# Designing a minibinder against a Clostridium phage integrase SAM-like domain-containing protein

The target was a phage integrase SAM-like domain-containing protein from Clostridium, or possibly one domain of it.

Target sequence: MKRLKMTRVKNDKTFRSGFKEFISNCKVKNLREATINHYEISYKQIIKYLDENIEISDINKNTFEKFIVNVKNIVMQILKLCIHIPEI

Starting binder sequence: GEEEEEEEELEELIRELPSLEREFVKEMIQEMSGFSPSVVSSIISYIVRLFDFLIRFLEFYARKLEEEG

This is the structural model for those sequences.
């Protein structure tokens, strides 16, 4: 199978383009603003570590495992800051 | 109250996670033993919301691919 035809014909949506479509669908379904805002905040956090121009078809188990490692590192950084927060 | 509703929503989201994501959340809770419940809850909510978004986004696109196929 050649990359030229399968990649562009079957699925050429990027994460960014797909997110816009996903949000548009949520608005058409009248999801609550808080829910839509939650998705937008989550997207902004994810794209710090996942290239927003990645094709959706390339999101696989390996991509997800790397994301999980990044989430763990973020949590560890947050926990270091919490040592110095007296009122939480 | 609202705090009880938020905790119930978070617990439901955790229960609905796929097993890999749910086990990661459990691991993180164990690593945060000794921190205040407020800090733990905020961090877990952050993690769970990221997973919830990704799962719903990928489900949305899986359905579109099935409809087109």
């Amino acid at each position: 199978m050649k990359r030229l035809k399968m990649t562009r014909v079957k699925n050429d949506k990027t994460f960014r383009s797909g997110f816009k479509e996903f949000i548009s669908n949520c608005k058409v379904k009248n999801l609550r603003e808080a829910t839509i805002n939650h998705y937008e905040i989550s997207y902004k956090q994810i794209i710090k570590y996942l290239d927003e121009n990645i094709e959706i078809s390339d999101i696989n188990k390996n991509t997800f495992e790397k994301f999980i490692v990044n989430v763990k590192n973020i949590v560890m950084q947050i926990l270091k800051l919490c040592i110095h927060i007296p009122e939480i | 109250g609202e705090e009880e509703e938020e905790e119930e929503e978070l617990e439901e989201l955790i229960r609905e996670l796929p097993s890999l994501e749910r086990e990661f959340v459990k691991e993180m809770i164990q690593e945060m033993s000794g921190f205040s419940p407020s800090v733990v809850s905020s961090i877990i909510s952050y993690i769970v919301r990221l997973f919830d978004f990704l799962i719903r986004f990928l489900e949305f696109y899986a359905r579109k691919l099935e409809e087109e196929g």

All structures and binding outcomes described here were computed, and none was measured.

## Round 1. Position 23

Changing the binder's glutamate 23 to serine left predicted binding essentially unchanged, and the starting design remained the current lead. Neither side chain at this helix 1 position made a lasting contact with the target. A like-charge approach between binder Arg63 and target Lys29 disappeared without evident benefit.

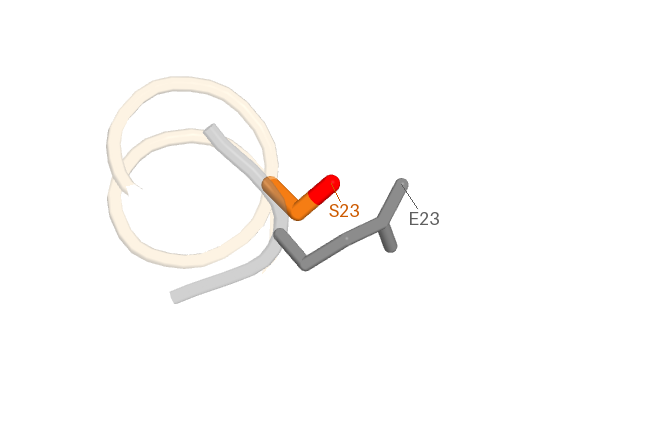
Glutamate 23 to serine, with the old side chain gray and the new one orange; target residues, blue in close-ups, are too distant to appear here. Each close-up shows one of several predicted models, with close polar atoms joined by dashes; the text counts only contacts that most of the models share.

## Round 2. Positions 52, 53 and 57

Aspartate 52 to alanine, phenylalanine 53 to tryptophan and phenylalanine 57 to tryptophan were combined in helix 2 of the binder. The predicted effect was strongly negative, and the variant was discarded.

In the current lead, Asp52 hydrogen-bonded to target His38. Binder Phe53 sat among target Phe15, Phe19, Phe22, Tyr39, Ser42, Tyr43 and Ile46, while binder Phe57 shared those phenylalanines and reached target Gly18 and Ile56. The variant could not be placed reliably on the target. Tryptophan may have been too bulky for this aromatic pocket, although the loss of the aspartate could also have contributed.

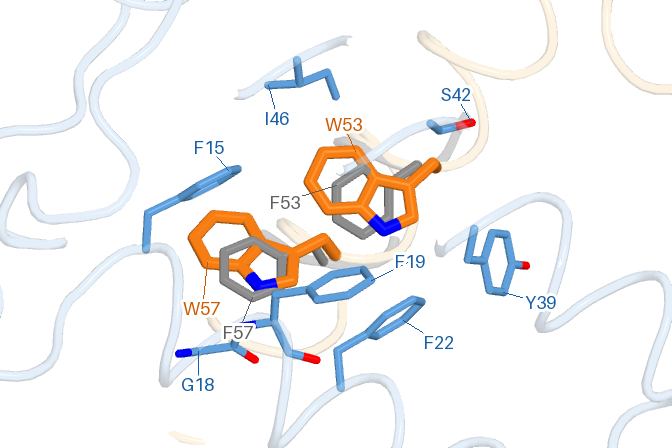
Phenylalanines 53 and 57 to tryptophan, with target Phe15, Gly18, Phe19, Phe22, Tyr39, Ser42 and Ile46.

## Round 3. Positions 35, 43 and 56

Phenylalanine 35 to methionine, isoleucine 43 to leucine and arginine 56 to tyrosine gave a poorer predicted binder, which was not retained. In the binder's loop, Met35 kept the contact with target Leu79 and added Ile83. On helix 2, Leu43 still met target Ile78 and Leu79 but lost Val75, and Tyr56 lay against target Phe22 and Tyr39 as arginine had. These modest differences did not reveal which substitution was responsible.

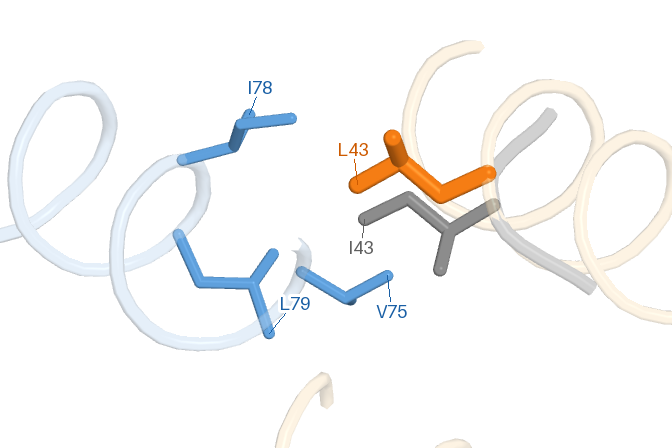
Isoleucine 43 to leucine, beside target Val75, Ile78 and Leu79.

## Round 4. Position 38

Serine 38 to glycine was neutral by the score, so the current lead stood. Neither residue engaged the target persistently. Glycine tends to loosen helices, and binder Asp52, farther along helix 2, lost its hydrogen bond to target His38, but no net cost appeared. Binder Arg63 also drew away from target Lys29.

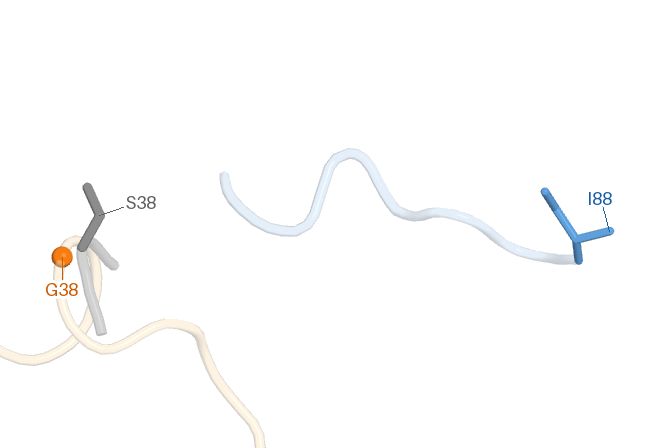
Serine 38 to glycine, shown with target Ile88.

## Round 5. Positions 38, 43 and 61

Serine 38 to glycine was next combined with isoleucine 43 to valine and tyrosine 61 to arginine. Predicted binding hardly moved, and none of these helix 2 substitutions was kept.

The smaller Val43 held target Val75 but no longer reached Ile78 or Leu79. Binder Arg61 preserved the tyrosine's contact with target Ile56 and also met target Lys13, bringing positive charges together. Binder Lys64 lost its salt bridge to target Glu21. These apparent drawbacks were either minor or offset in ways the contacts did not show.

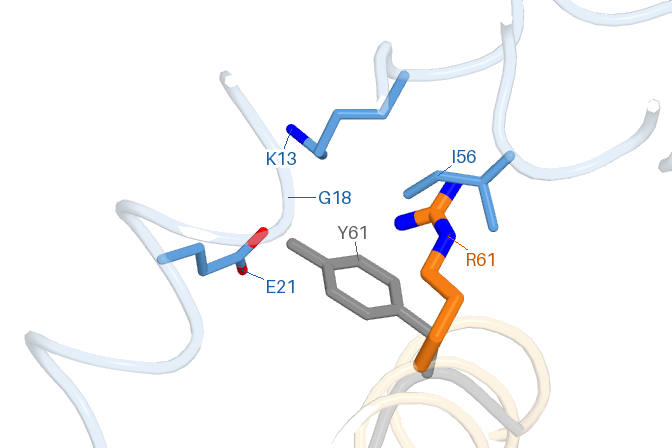
Tyrosine 61 to arginine, near target Lys13, Gly18, Glu21 and Ile56.

## Round 6. Positions 21, 50 and 54

With glutamate 21 to glutamine, leucine 50 to methionine and leucine 54 to alanine, the binder was about level with the current lead and did not replace it.

On helix 1, Gln21 only grazed target Phe64, against which the glutamate had rested. On helix 2, Met50 exchanged target Ile46 for Gln45, and Ala54 also lost Ile46, though both still touched target Phe67. The hydrogen bond from binder Asp52 moved from target His38 to Tyr39. This region apparently tolerated somewhat thinner nonpolar packing.

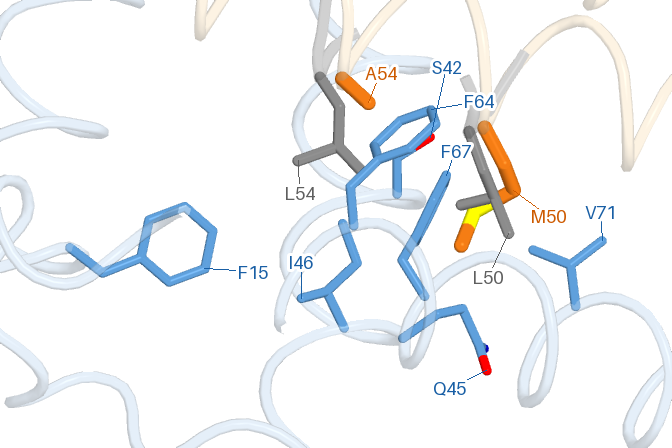
Leucine 50 to methionine and leucine 54 to alanine, among target Phe15, Ser42, Gln45, Ile46, Phe64, Phe67 and Val71.

## Round 7. Positions 52, 53 and 57

Aspartate 52 to alanine, phenylalanine 53 to threonine and phenylalanine 57 to glutamine were together predicted to impair binding severely, and were dropped.

No dependable bound arrangement emerged. Smaller, polar side chains would be poor replacements for the binder rings that had nestled against target Phe15, Phe19 and Phe22. Taken with round 2, this suggested a pocket suited to phenylalanine in both size and character. Both variants also carried Ala52, however, so no single position could be blamed.

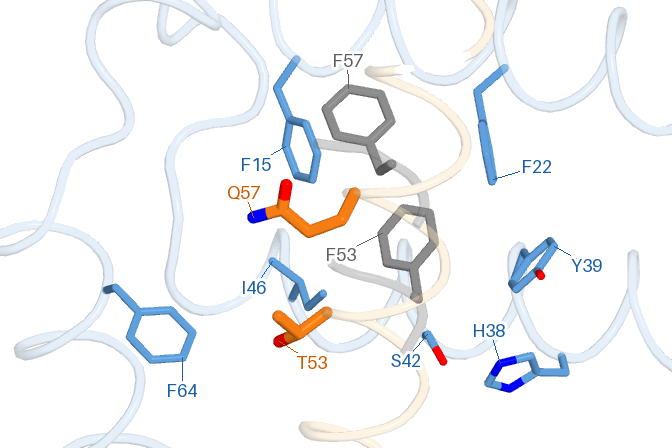
Phenylalanine 53 to threonine and phenylalanine 57 to glutamine, overlaid on the earlier design's pose, with target Phe15, Phe22, His38, Tyr39, Ser42, Ile46 and Phe64.

## Round 8. Position 49

Arginine 49 to serine produced a far better predicted binder, which became the current lead.

The arginine had extended from helix 2 to target His38, whereas the serine just brushed target Ser42. On helix 1, binder Leu13 gained contacts with target Ile59, Asn60 and Lys61. Meanwhile, binder Ile43 lost target Leu79, and binder Ile47 lost target Val71 and Val75. Since serine itself touched so little, a plausible inference was that removing a long, charged side chain let the helices settle more favorably.

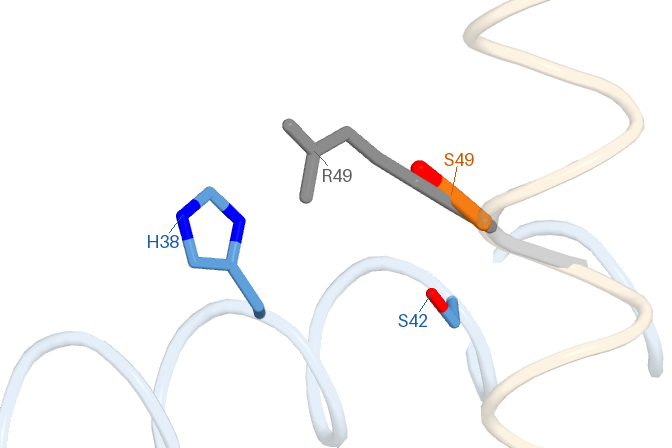
Arginine 49 to serine, with target His38 and Ser42.

## Round 9. Positions 1, 43 and 61

Glycine 1 to serine, isoleucine 43 to valine and tyrosine 61 to glutamine had a positive predicted effect, and all were carried forward.

The binder's first residue made no stable contact in either form, and Val43 touched target Val75 as isoleucine had. Binder Gln61 stayed against target Ile56 and formed hydrogen bonds to target Lys13 and the backbone of Gly18. A neutral amide can both donate and accept hydrogen bonds, without the repulsion that arginine faced here in round 5. This made Gln61 a plausible contributor, but it was never tested alone.

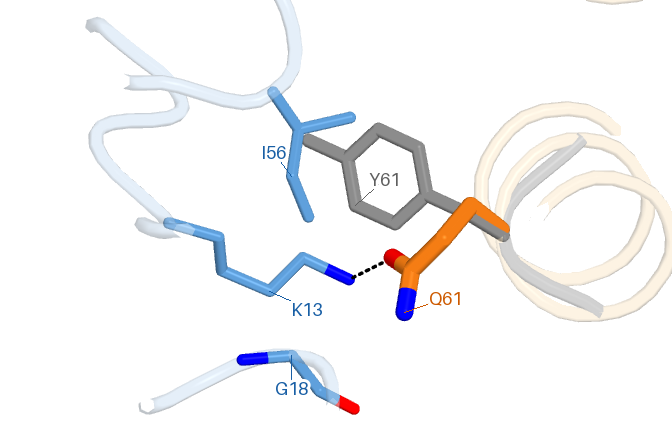
Tyrosine 61 to glutamine, with target Lys13, Gly18 and Ile56.

## Round 10. Positions 24, 60 and 63

After phenylalanine 24 to isoleucine, phenylalanine 60 to histidine and arginine 63 to aspartate, the modelled interface deteriorated sharply. The current lead was retained.

Binder Ile24 kept target Ile68 but lost Val71 and Lys72. Binder His60 kept target Phe22 and Asn25 but lost Glu21, and position 63 had no regular partner before or after. Contacts also shifted elsewhere, including a new salt bridge from binder Glu16 to target Lys61. Reduced nonpolar coverage at positions 24 and 60 may have outweighed such gains, though the charge reversal at 63 could not be excluded.

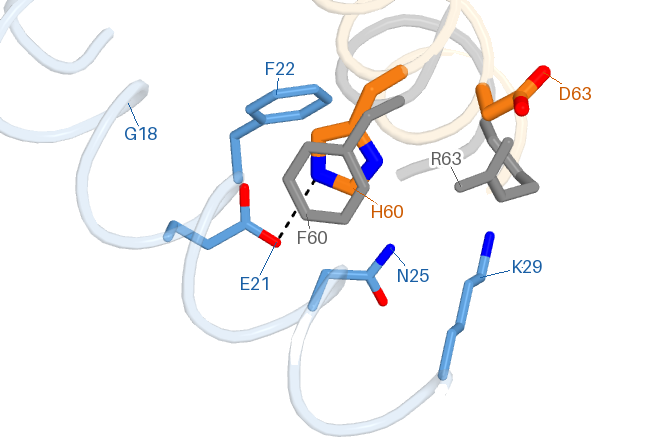
Phenylalanine 60 to histidine and arginine 63 to aspartate, with target Gly18, Glu21, Phe22, Asn25 and Lys29.

## Round 11. Positions 32, 43 and 58

Methionine 32 to isoleucine, valine 43 to leucine and leucine 58 to isoleucine made no appreciable difference to the prediction and were not adopted. Binder Ile32 still met target Leu79, and binder Ile58 still met target Phe64. Binder Leu43 reached target Leu79 as well as Val75. Exchanges among moderately sized nonpolar side chains seemed acceptable here, but the added contact brought no net advantage.

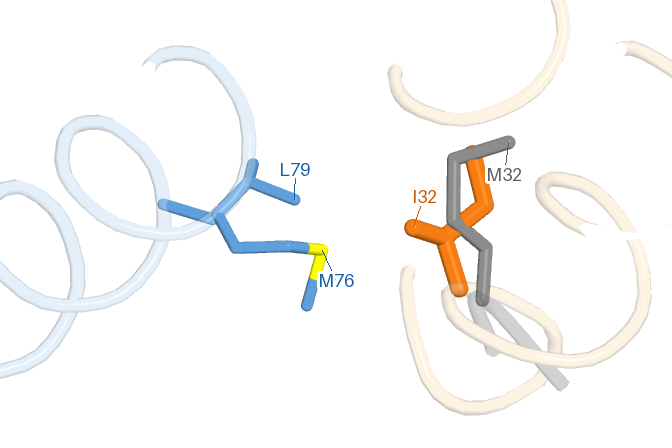
Methionine 32 to isoleucine, beside target Met76 and Leu79.

## Round 12. Position 32

Methionine 32 to tryptophan was markedly inferior by the score and was rejected.

From helix 1, the methionine had touched only target Leu79, while the tryptophan also spread over Val75 and Met76. A helical turn away, binder Met28 lost target Lys72. As isoleucine had been tolerated in round 11, the large, rigid indole may have disturbed neighboring packing, although the contacts did not fully explain so large a decline.

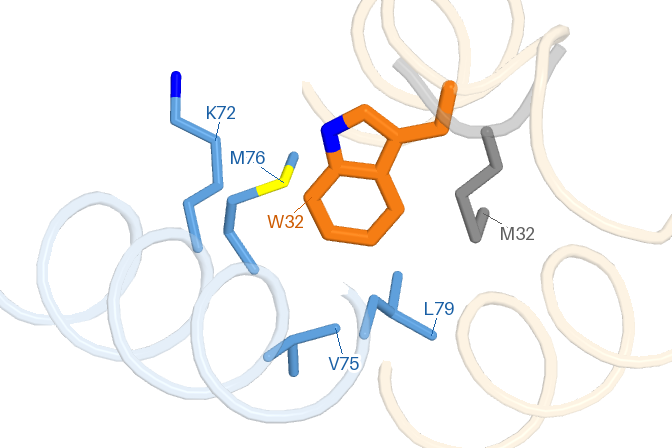
Methionine 32 to tryptophan, with target Lys72, Val75, Met76 and Leu79.

## Round 13. Positions 24 and 27

Phenylalanine 24 to leucine and glutamate 27 to arginine had a negligible predicted effect, leaving the current lead in place.

Unlike isoleucine in round 10, binder Leu24 preserved the contacts with target Ile68, Val71 and Lys72, suggesting that reach mattered more than aromaticity. Binder Arg27 still lay against Lys72 but could not form the glutamate's salt bridge. That charge pair therefore appeared dispensable, at least in this combination.

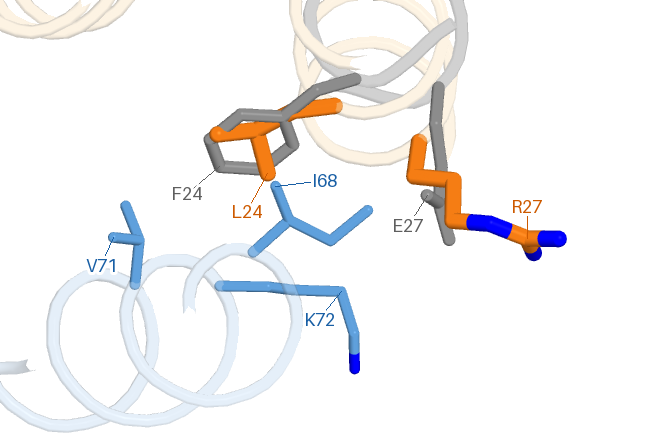
Phenylalanine 24 to leucine and glutamate 27 to arginine, with target Ile68, Val71 and Lys72.

## Round 14. Position 17

Leucine 17 to glutamate, on helix 1, was predicted to impair binding, and the leucine stayed. Both side chains touched target Phe64, but a carboxylate is costly to withdraw from water and gains little against a nonpolar ring. That mismatch probably contributed, perhaps along with the lost contact between binder Leu13 and target Lys61.

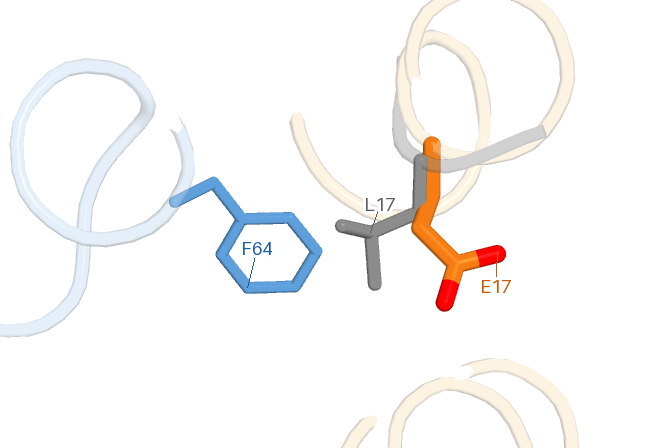
Leucine 17 to glutamate, next to target Phe64.

## Round 15. Positions 35, 51 and 54

Phenylalanine 35 to leucine, phenylalanine 51 to leucine and leucine 54 to histidine yielded a much poorer predicted binder, which was set aside.

Binder Leu35 lost target Ile83, and binder Leu51 traded target Ile68 for Phe67. Where binder Leu54 had rested against target Ile46 and Phe64, histidine made only glancing contact with Phe64. The whole binder shifted, and its Leu13 left target Ile59, Asn60 and Lys61. A polar ring in the nonpolar center was one possible cause, inseparable here from the removal of the phenylalanines.

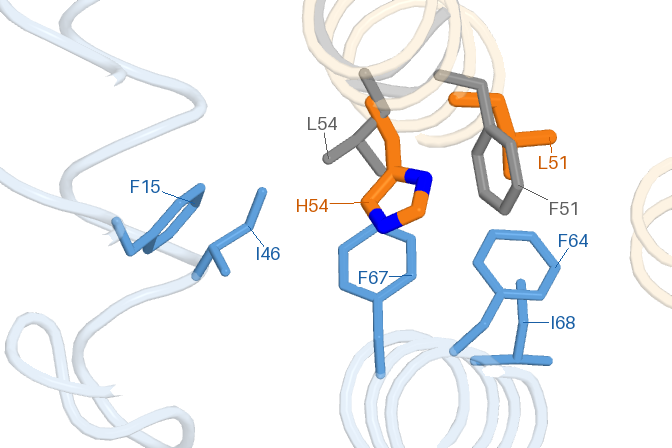
Leucine 54 to histidine and phenylalanine 51 to leucine, among target Phe15, Ile46, Phe64, Phe67 and Ile68.

## Round 16. Positions 9 and 29

With glutamate 9 to arginine and isoleucine 29 to arginine, both on helix 1, the modelled interface improved, and the variant became the current lead.

Binder Glu9 had lacked a consistent partner. Arg9 lay against target Ser57 and hydrogen-bonded to the backbone of target Ile56 and Ile59, a role suited to a long side chain tipped with hydrogen-bond donors. Position 29 had no lasting target contact with either residue. The contacts pointed toward Arg9, although an indirect contribution from Arg29 remained possible.

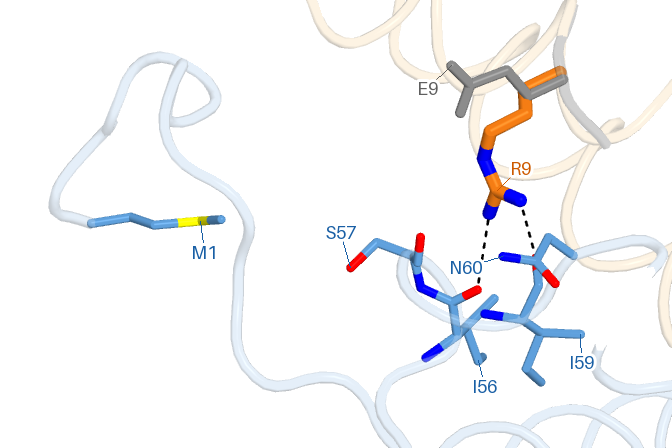
Glutamate 9 to arginine, with target Met1, Ile56, Ser57, Ile59 and Asn60.

## The resulting design and the target's preferences

The round 16 design was the best overall, far superior to the start by the score and with a confidently predicted interface. It carried Ser49 from round 8, Ser1, Val43 and Gln61 from round 9, and Arg9 and Arg29 from round 16.

Final binder sequence: SEEEEEEERLEELIRELPSLEREFVKEMRQEMSGFSPSVVSSVISYIVSLFDFLIRFLEFQARKLEEEG

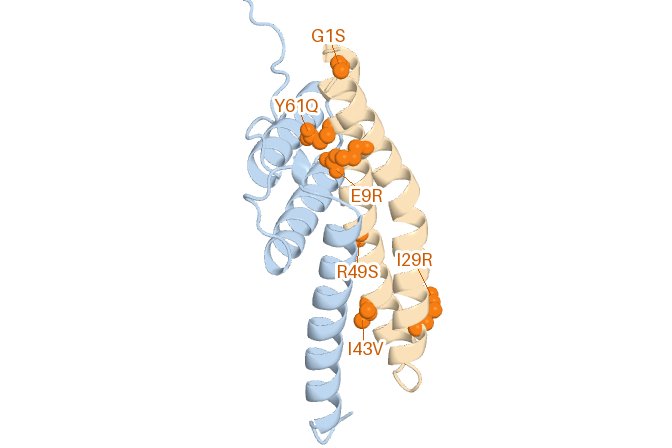
The final complex, with the target pale blue, the binder pale orange and side chains that differ from the start as orange spheres.

The predictions favored a broad nonpolar face formed by both binder helices. On helix 2, Phe53 and Phe57 filled the aromatic pocket around target Phe15, Phe19 and Phe22, flanked by binder Leu50, Phe51, Leu54 and Phe60. On helix 1, Leu13 and Leu17 covered target Phe64, and phenylalanine or leucine at position 24 spanned target Ile68, Val71 and Lys72. Moderately sized nonpolar residues at binder positions 28, 32 and 43, together with the loop's Phe35, covered the target from Val75 to Ile83.

Around this face, the predictions favored a small side chain at binder position 49, where serine gave the only gain traced to a single substitution. They also favored designs with Arg9 and Gln61 hydrogen-bonding to the target backbone, whereas the salt bridge from binder Glu27 seemed optional.

The clearest things to avoid, by the same predictions, were arginine at binder position 49, tryptophan at 32 and glutamate at 17. Combined substitutions also cautioned, less decisively, against larger or polar residues at 53 and 57, alanine at 52, histidine at 54 or 60, and isoleucine at 24. Overall, predicted binding depended more on matching the size and polarity of each site than on adding contacts.